Editing a nanobody against a Pedobacter antarcticus response regulatory domain

The starting design was a 116-residue nanobody (VHH), modelled against a response regulatory domain-containing protein from Pedobacter antarcticus.

Target sequence: MKSTTTLNIVIVDDNLIYQRIISYSLKQNSYNILFQAENGQDCLDQLRQSVVLPHLIILDLDMPVMNGYDTAIHLKASWPAIKIIAYSSTEDPKAFQKIMANGADHFVSKGNDIQELIRKIAQLIIPEVNENIQNGWRKV

Starting nanobody: QVQLVESGGGLVQPRGSLRLSCAASGFVSSILMISWYRQAPGKEREMVSTIIFINGSTNYSDSVKGRFTISRDNAKNTVYLHMNSLKPEDTAVYYCNALTFTGEPWGQGTQVTVSS

Computed backbone of the complex, before any changes:
């Protein structure tokens, strides 16, 4: 019997290798992939057509047509409730500051353990569950 | 198009060590990632360790972190799982799985039994 909670995720990355690795890893962790996009413009176009919105977008930064920095600005303007994890190969500290200022909720390096991405997803999507476990006696 | 063959399983005493091998053949240049999974009797198959080929990044489940090490020998097209400090709860059939551009082939599995 499947969980009643459906966690919808979008992958935005122009690198087909990372698209495949990320999608496999999400499926192995029982996340639903709503769609995949090859750049920011593709992502925005698909969102405008979608009747179901994602909880989270995994967003690459260096992409043709529309990069992740500009994409994050548009996402926060039009769909501010969607969480954003930037997932990038860059080691430039200016890139980190810029994407966080543009509205990303977290930044994960592609050089790190893929499980770090999975852990950040869990932290963003179910923070109330984790908080309740730690503070089981807390009154609402 | 990619075939995987596991080996190296067997019976071992607690706190012992084993090295499992996952030998890949066929269109091995298409492999993006190799993972080890295990399935104990009555339990679901679970991820144990993964190695991503493009950057060499490795990961481990919490239950094996610090005890198991995944490594790759490109010349032999083989990925290893070095298992140390083995416990009875590590008893399972161990499977390797590859992620390729077109598929997700599995090996047939190798039994690891840690005596209680």
């Amino acid at each position: 019997m499947k969980s009643t909670t459906t966690l919808n995720i979008v992958i935005v990355d122009d690198n087909l290798i990372y698209q495949r690795i990320i999608s496999y890893s999400l499926k192995q962790n029982s996340y639903n992939i709503l769609f995949q996009a090859e750049n920011g413009q593709d992502c925005l176009d698909q969102l405008r057509q979608s009747v179901v919105l994602p909880h989270l977008i995994i967003l690459d930064l260096d992409m043709p047509v529309m990069n992740g920095y500009d994409t994050a600005i548009h996402l926060k303007a039009s769909w501010p409730a969607i969480k954003i994890i930037a997932y990038s190969s860059t080691e430039d500290p200016k890139a980190f500051q810029k994407i966080m200022a543009n509205g990303a909720d977290h930044f994960v390096s592609k050089g790190n353990d893929i499980q770090e991405l999975i852990r950040k997803i869990a932290q963003l999507i179910i923070p109330e569950v984790n908080e309740n476990i730690q503070n089981g006696w807390r009154k609402v | 198009q990619v075939q995987l063959v596991e080996s190296g399983g067997g019976l071992v005493q607690p706190r012992g060590s084993l090295r499992l091998s996952c030998a890949a053949s066929g269109f091995v240049s298409s492999i993006l990632m190799i993972s080890w999974y295990r399935q104990a009797p009555g339990k679901e198959r679970e991820m144990v360790s993964t190695i991503i080929f493009i950057n060499g990044s490795t990961n481990y489940s919490d239950s094996v972190k610090g005890r198991f090490t995944i490594s790759r020998d490109n010349a032999k097209n083989t990925v290893y799982l070095h298992m140390n400090s083995l416990k009875p709860e590590d008893t399972a059939v161990y499977y390797c799985n590859a992620l390729t551009f077109t598929g997700e082939p599995w090996g047939q599995g190798t039994q690891v039994t840690v005596s209680s």

Residues are numbered sequentially along each chain, not by an antibody scheme. All structures were predicted, and every effect was computed from them rather than measured.

The nanobody sat across two neighboring patches. On a helical patch, target residues I17, Y18, R20, I21 and Y24 met the binder's hydrophobic L32 and M33 in CDR1, I52 and I54 in CDR2, and L99 and F101 in CDR3. Target R20 also hydrogen-bonded to the CDR3 backbone and formed a salt bridge with binder E104. The second patch, running from the target's K110 loop into a helix at I114 and Q115, met CDR2. This design served as the first lead.

1. Relative to the current lead, predicted binding deteriorated with N59Y. In CDR2, N59 had rested against target D113 and Q115. The variant could not be placed reliably, so a poor fit of the large tyrosine ring is only a possible explanation.

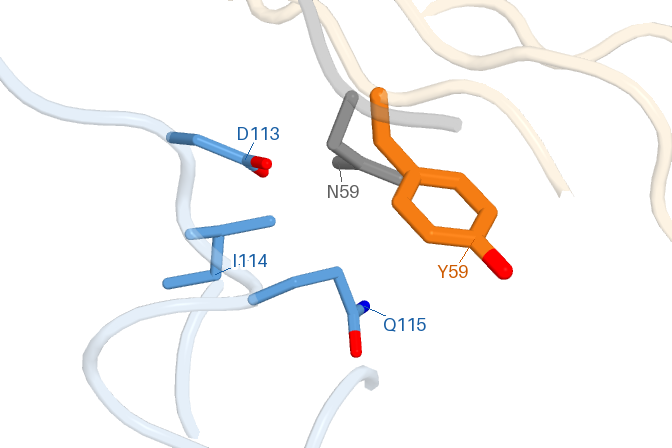
N59Y is shown with the old side chain in gray, the new one in orange, and target D113, I114 and Q115 in blue. These views use one predicted model apiece and draw its polar contacts as dashes; the text goes by what most predictions agree on, which may be fewer bonds.

2. With the current lead as the baseline, L99V+T100D left predicted affinity about level. In CDR3, the shorter valine kept leucine's contacts with target R20 and Y24 but no longer reached I21. Position 100 bonded to R20 through its backbone, which aspartate could do as threonine had. Neither edit was carried forward.

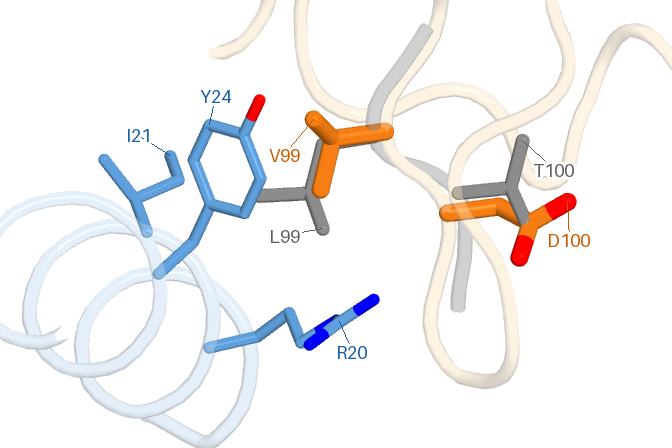
L99V+T100D is shown beside target R20, I21 and Y24.

3. When F101S was tried, modelled binding dropped. This CDR3 phenylalanine had laid its ring against target I17 while its backbone bonded to R20. No dependable pose emerged for the variant, but a small polar serine may have been a poor neighbor for the hydrophobic surface there.

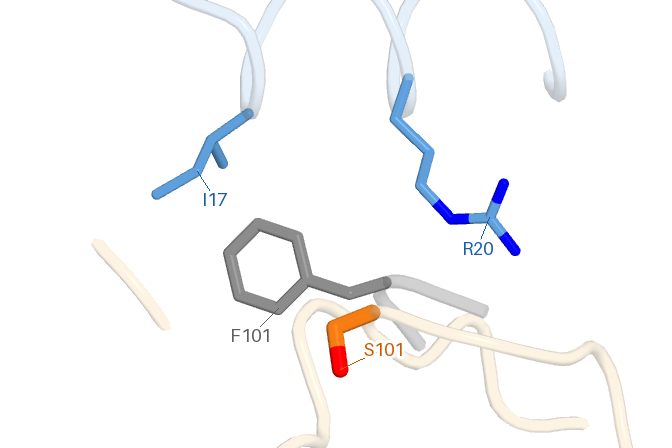
F101S is shown with target I17 and R20.

4. The effect of N97V+T100W was that predicted binding went down. In CDR3, N97 had hydrogen-bonded to target Y24, and the T100 backbone to R20. The pair removed a polar amide and added a bulky ring, but the new arrangement was uncertain and neither edit could be singled out.

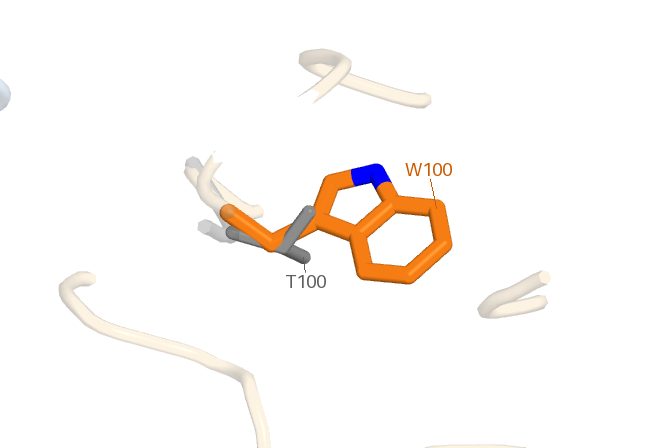
T100W is shown with no target residue near enough to be drawn.

5. For L99I+T100I, computed binding fell below that of the current lead. L99 had fitted against target R20, I21 and Y24, next to the backbone bond from T100 to R20. Isoleucine branches closer to the backbone than leucine, but so does valine, which had been tolerated in variant 2. Without a trustworthy pose, the loss remained unexplained.

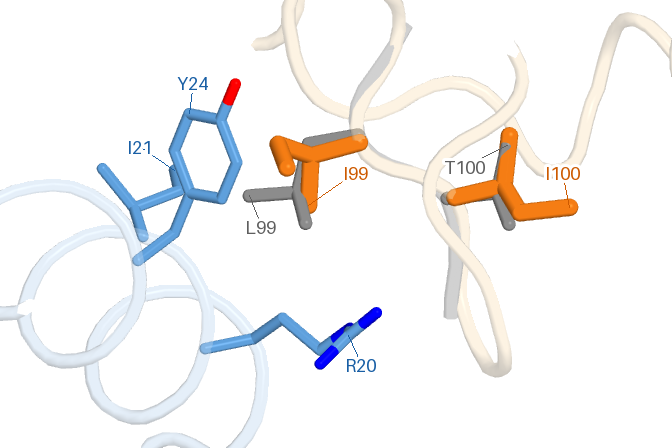
L99I+T100I is laid onto the earlier design's pose, with target R20, I21 and Y24.

6. Against the current lead, N59E lowered predicted affinity. The edit put a negative charge where neutral asparagine had touched target D113 and Q115. Repulsion from D113 is a reasonable inference, although the variant's position on the target was unresolved.

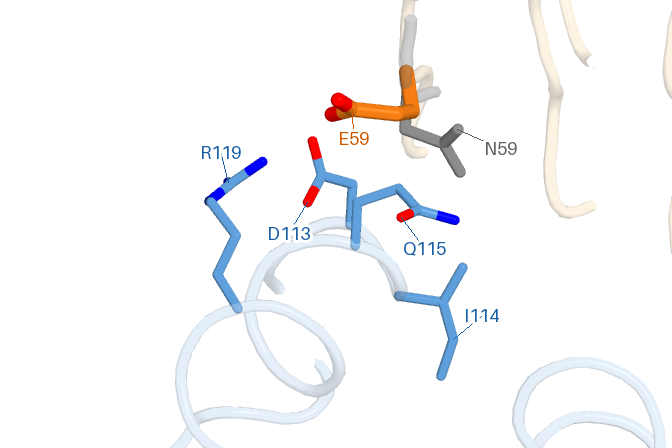
N59E is shown with target D113, I114, Q115 and R119.

7. I52M was tried, and modelled binding rose. In CDR2, isoleucine had bridged target I21 and I114; the longer, more flexible methionine kept both contacts and also reached D113. Nearby, binder S57 settled against D113 and bonded to its backbone, while binder N55 exchanged a hydrogen bond to target Y18 for one to the N112 backbone. Methionine probably let CDR2 lie more closely along the target loop. This variant became the current lead.

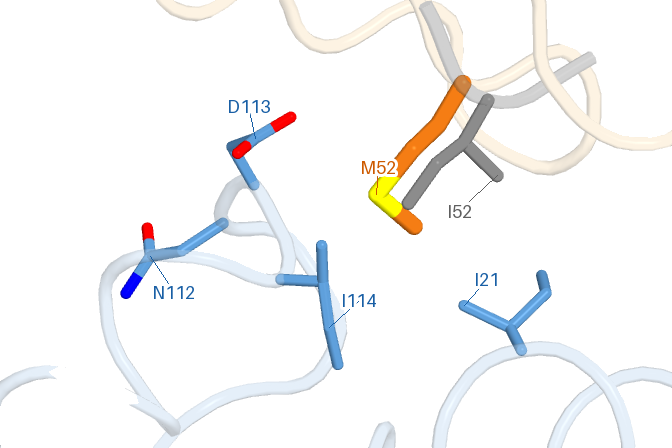
I52M is shown among target I21, N112, D113 and I114.

8. With T50N+I54M, predicted binding went down sharply. Both positions lay in CDR2, where T50 had only grazed target D113 and I54 had pressed against I17 and Y18. Disturbing that hydrophobic fit could have been costly, but the edits were not separated and the variant found no convincing pose.

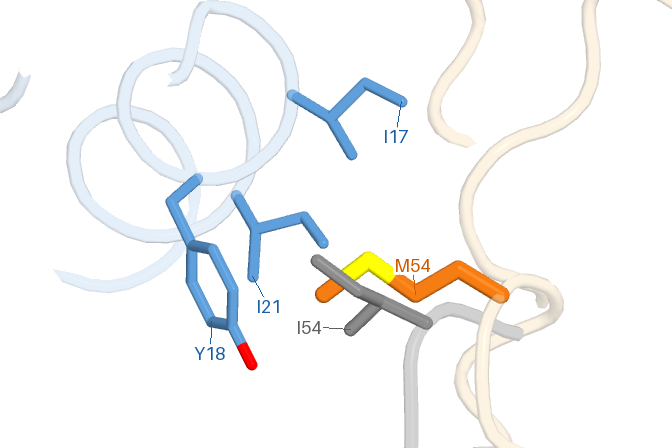
I54M is shown with target I17, Y18 and I21.

9. Relative to the current lead, L32V made predicted binding deteriorate greatly. From CDR1, L32 had reached target I17, R20 and I21. Valine is also hydrophobic but is a carbon shorter, which suggests that reach mattered here. The new contacts could not be established.

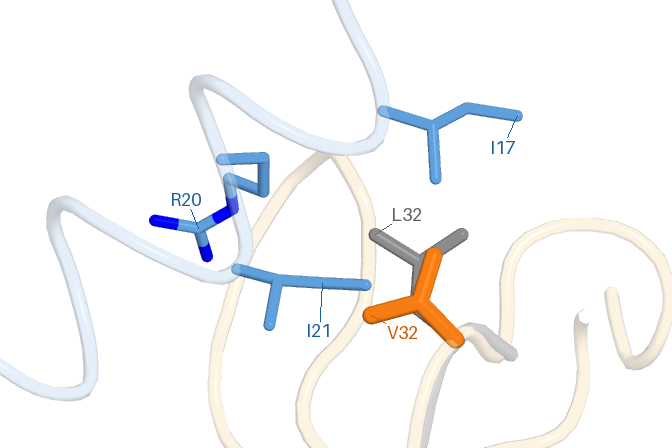
L32V is overlaid on the earlier design's pose, beside target I17, R20 and I21.

10. Taking the current lead as the baseline, T102F kept computed affinity about the same. Threonine and phenylalanine alike only brushed target R20, so the larger CDR3 side chain apparently found little to cover. Elsewhere, binder N55 gained a bond to the target G111 backbone, and binder G103 lost its backbone bond to R20. The edit was not kept.

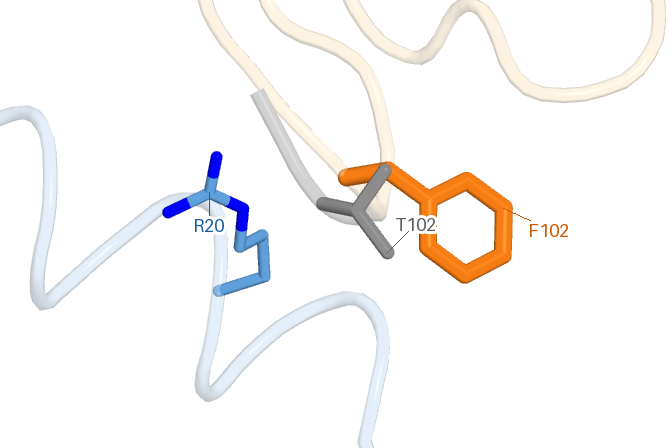
T102F is shown near target R20.

11. When L32A was tried, modelled binding dropped steeply. The variant had no reliable placement, but alanine's methyl group could hardly replace leucine's packing against target I17, R20 and I21. Together with L32V, this pointed to a need for side-chain length at position 32.

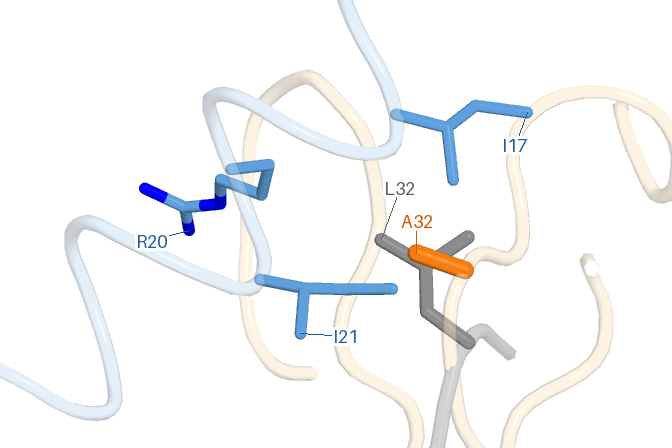
L32A is shown with target I17, R20 and I21.

12. The effect of L99Y+T102S was a large fall in predicted binding. L99 had nestled among target R20, I21 and Y24, whereas T102 had scarcely met R20. Crowding by tyrosine is the likelier cause, though the paired edits and an uncertain pose left this unproven.

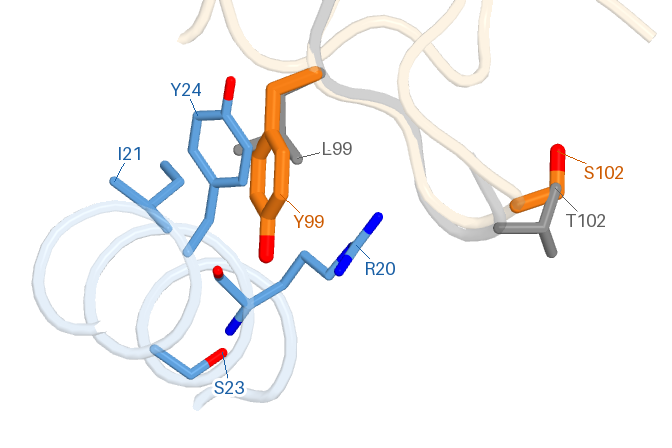
L99Y+T102S is laid onto the earlier design's pose, with target R20, I21, S23 and Y24.

13. For F101L+G103T, predicted binding improved on the current lead. Both CDR3 positions kept their backbone bonds to target R20, although L101 lacked the ring's contact with I17 and binder I54 also drew away from I17. In CDR2, N55 gained a hydrogen bond to the target G111 backbone, and N59 gained one to target R119. The benefit may therefore have come from a shift in how the nanobody sat, and neither edit could be credited alone. Both joined I52M in the current lead.

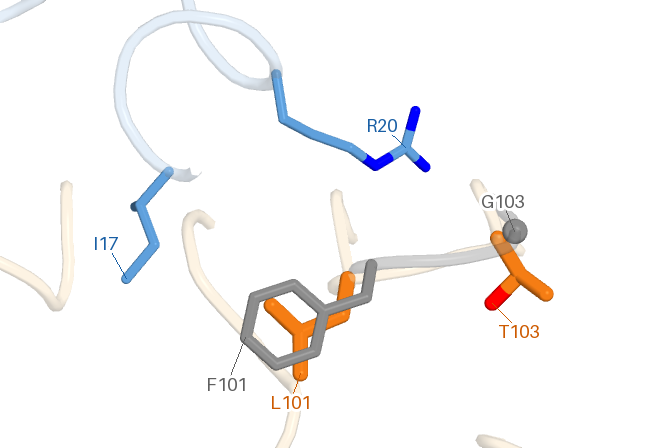
F101L+G103T is shown with target I17 and R20.

14. Compared with the current lead, L32V+N59M lowered predicted affinity greatly. V32 still touched target I17 and I21 but fell short of R20. M59 stayed against target D113 and Q115 without asparagine's bond to R119. Binder I54 regained I17, but M52 lost D113, and N55 lost its bonds to the G111 and N112 backbone. L32V had been very costly alone, so it may have accounted for much of this result.

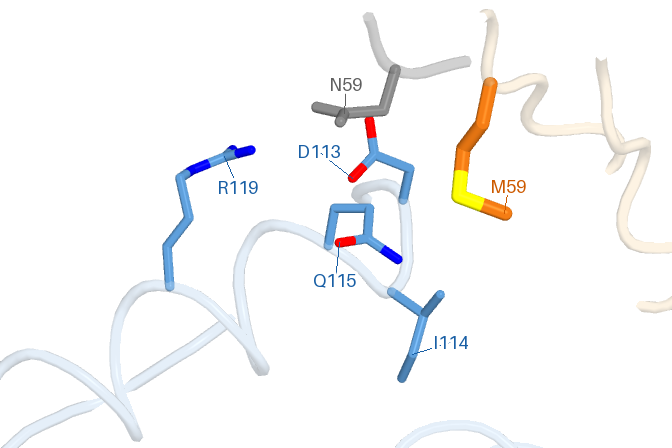
N59M is shown with target D113, I114, Q115 and R119.

15. L32A+L99H was tried, and modelled binding dropped heavily. The two leucines had together covered target I17, R20, I21 and Y24; one became much smaller and the other a polar ring. The complex could not be modelled with confidence, and because L32A alone had caused a large loss, histidine's share was unknown.

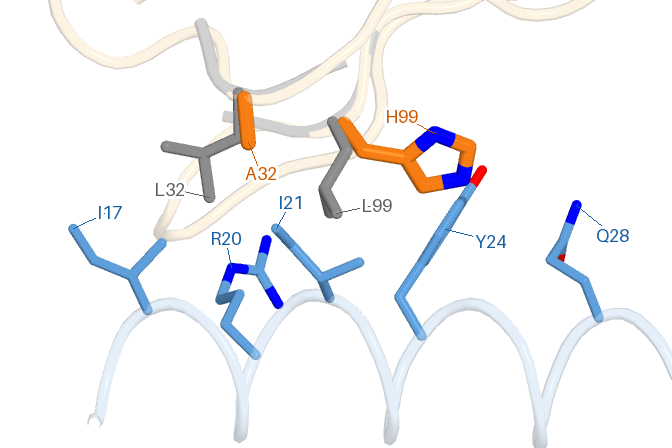
L32A+L99H is overlaid on the earlier design's pose, with target I17, R20, I21, Y24 and Q28.

16. With N59R+N97M, predicted binding went up. R59 preserved the packing against target D113 and Q115, and replaced the hydrogen bond to R119 with a salt bridge to D113. M97 gave up asparagine's bond to target Y24 and only skimmed that ring. Binder I54 regained target I17, while binder L99 lost R20. Pairing a positive side chain with D113 may have helped, but neither edit was tested alone. Both were carried into the current lead.

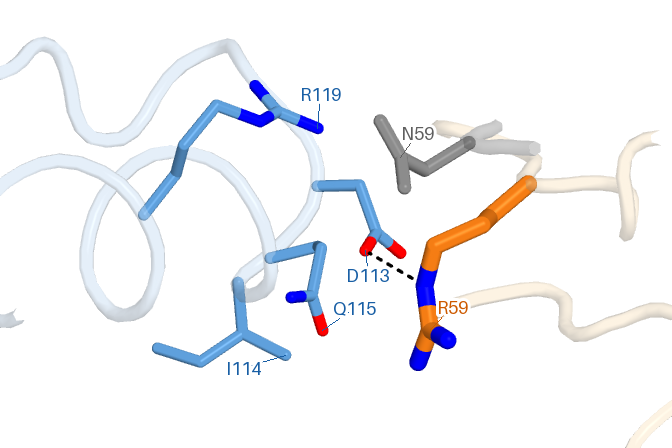
N59R is shown beside target D113, I114, Q115 and R119.

17. Relative to the current lead, predicted binding persisted almost unchanged with R59H. Histidine lay against target D113 and Q115 as arginine had, but made no salt bridge. The bridge thus appeared dispensable, which cautions against crediting it for the previous gain. The current lead kept R59.

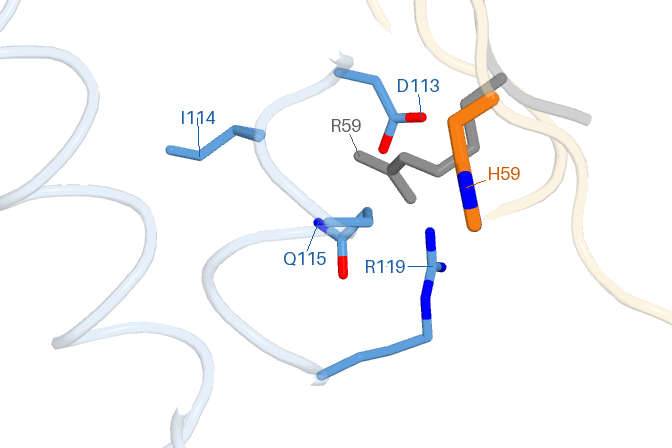
R59H is shown with target D113, I114, Q115 and R119.

18. With the current lead as the baseline, T100G lowered computed affinity. Glycine retained the backbone bond to target R20, but in CDR2, S57 lost its bond to the target D113 backbone. The local contacts did not explain the decline; glycine may have made CDR3 too flexible. The edit was discarded.

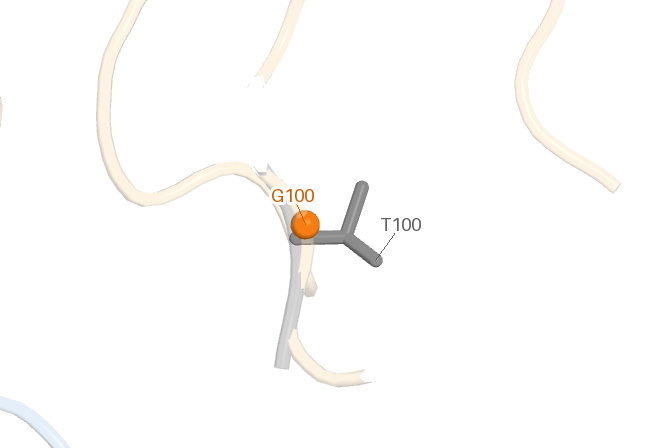
T100G is shown with no target residue close enough to appear.

The best design overall was variant 16, which carried I52M+N59R+N97M+F101L+G103T. Its predicted binding was far better than that of the start, and its interface was modelled with moderate confidence.

Final nanobody: QVQLVESGGGLVQPRGSLRLSCAASGFVSSILMISWYRQAPGKEREMVSTIMFINGSTRYSDSVKGRFTISRDNAKNTVYLHMNSLKPEDTAVYYCMALTLTTEPWGQGTQVTVSS

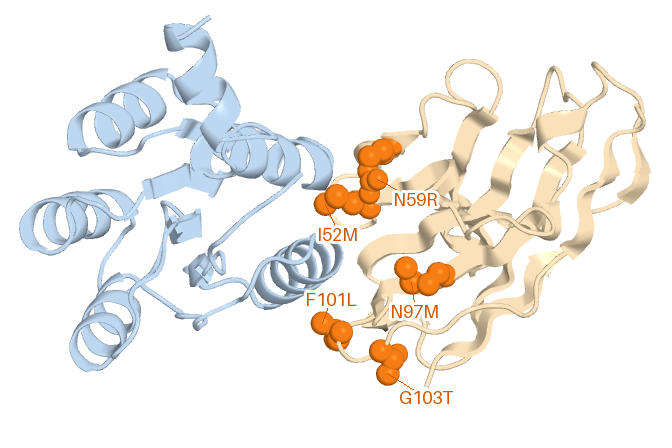
The whole final complex is shown with the target in pale blue, the binder in pale orange, and side chains that differ from the start as orange spheres.

On the target's helical patch, the predictions favor hydrophobic cover: binder L32 over I17, R20 and I21, I54 over I17 and Y18, L99 over I21 and Y24, and M33 against Y24. The evidence was clearest for leucine at 32. At 99, valine was tolerated, while isoleucine, tyrosine and histidine appeared only in losing pairs. The favored designs also held target R20 with a salt bridge from E104, which was never varied, and with the CDR3 backbone at 100, 101 and 103, where the best design had threonine, leucine and threonine.

On the second patch, the predictions favor a long, flexible methionine at binder position 52, spanning target I21, D113 and I114, with polar N55 and S57 bonding to the target loop's backbone. Arginine or histidine suited position 59 beside target D113 and Q115. The predictions argue against shortening L32, placing glutamate or tyrosine at 59, and using glycine at 100 or serine at 101.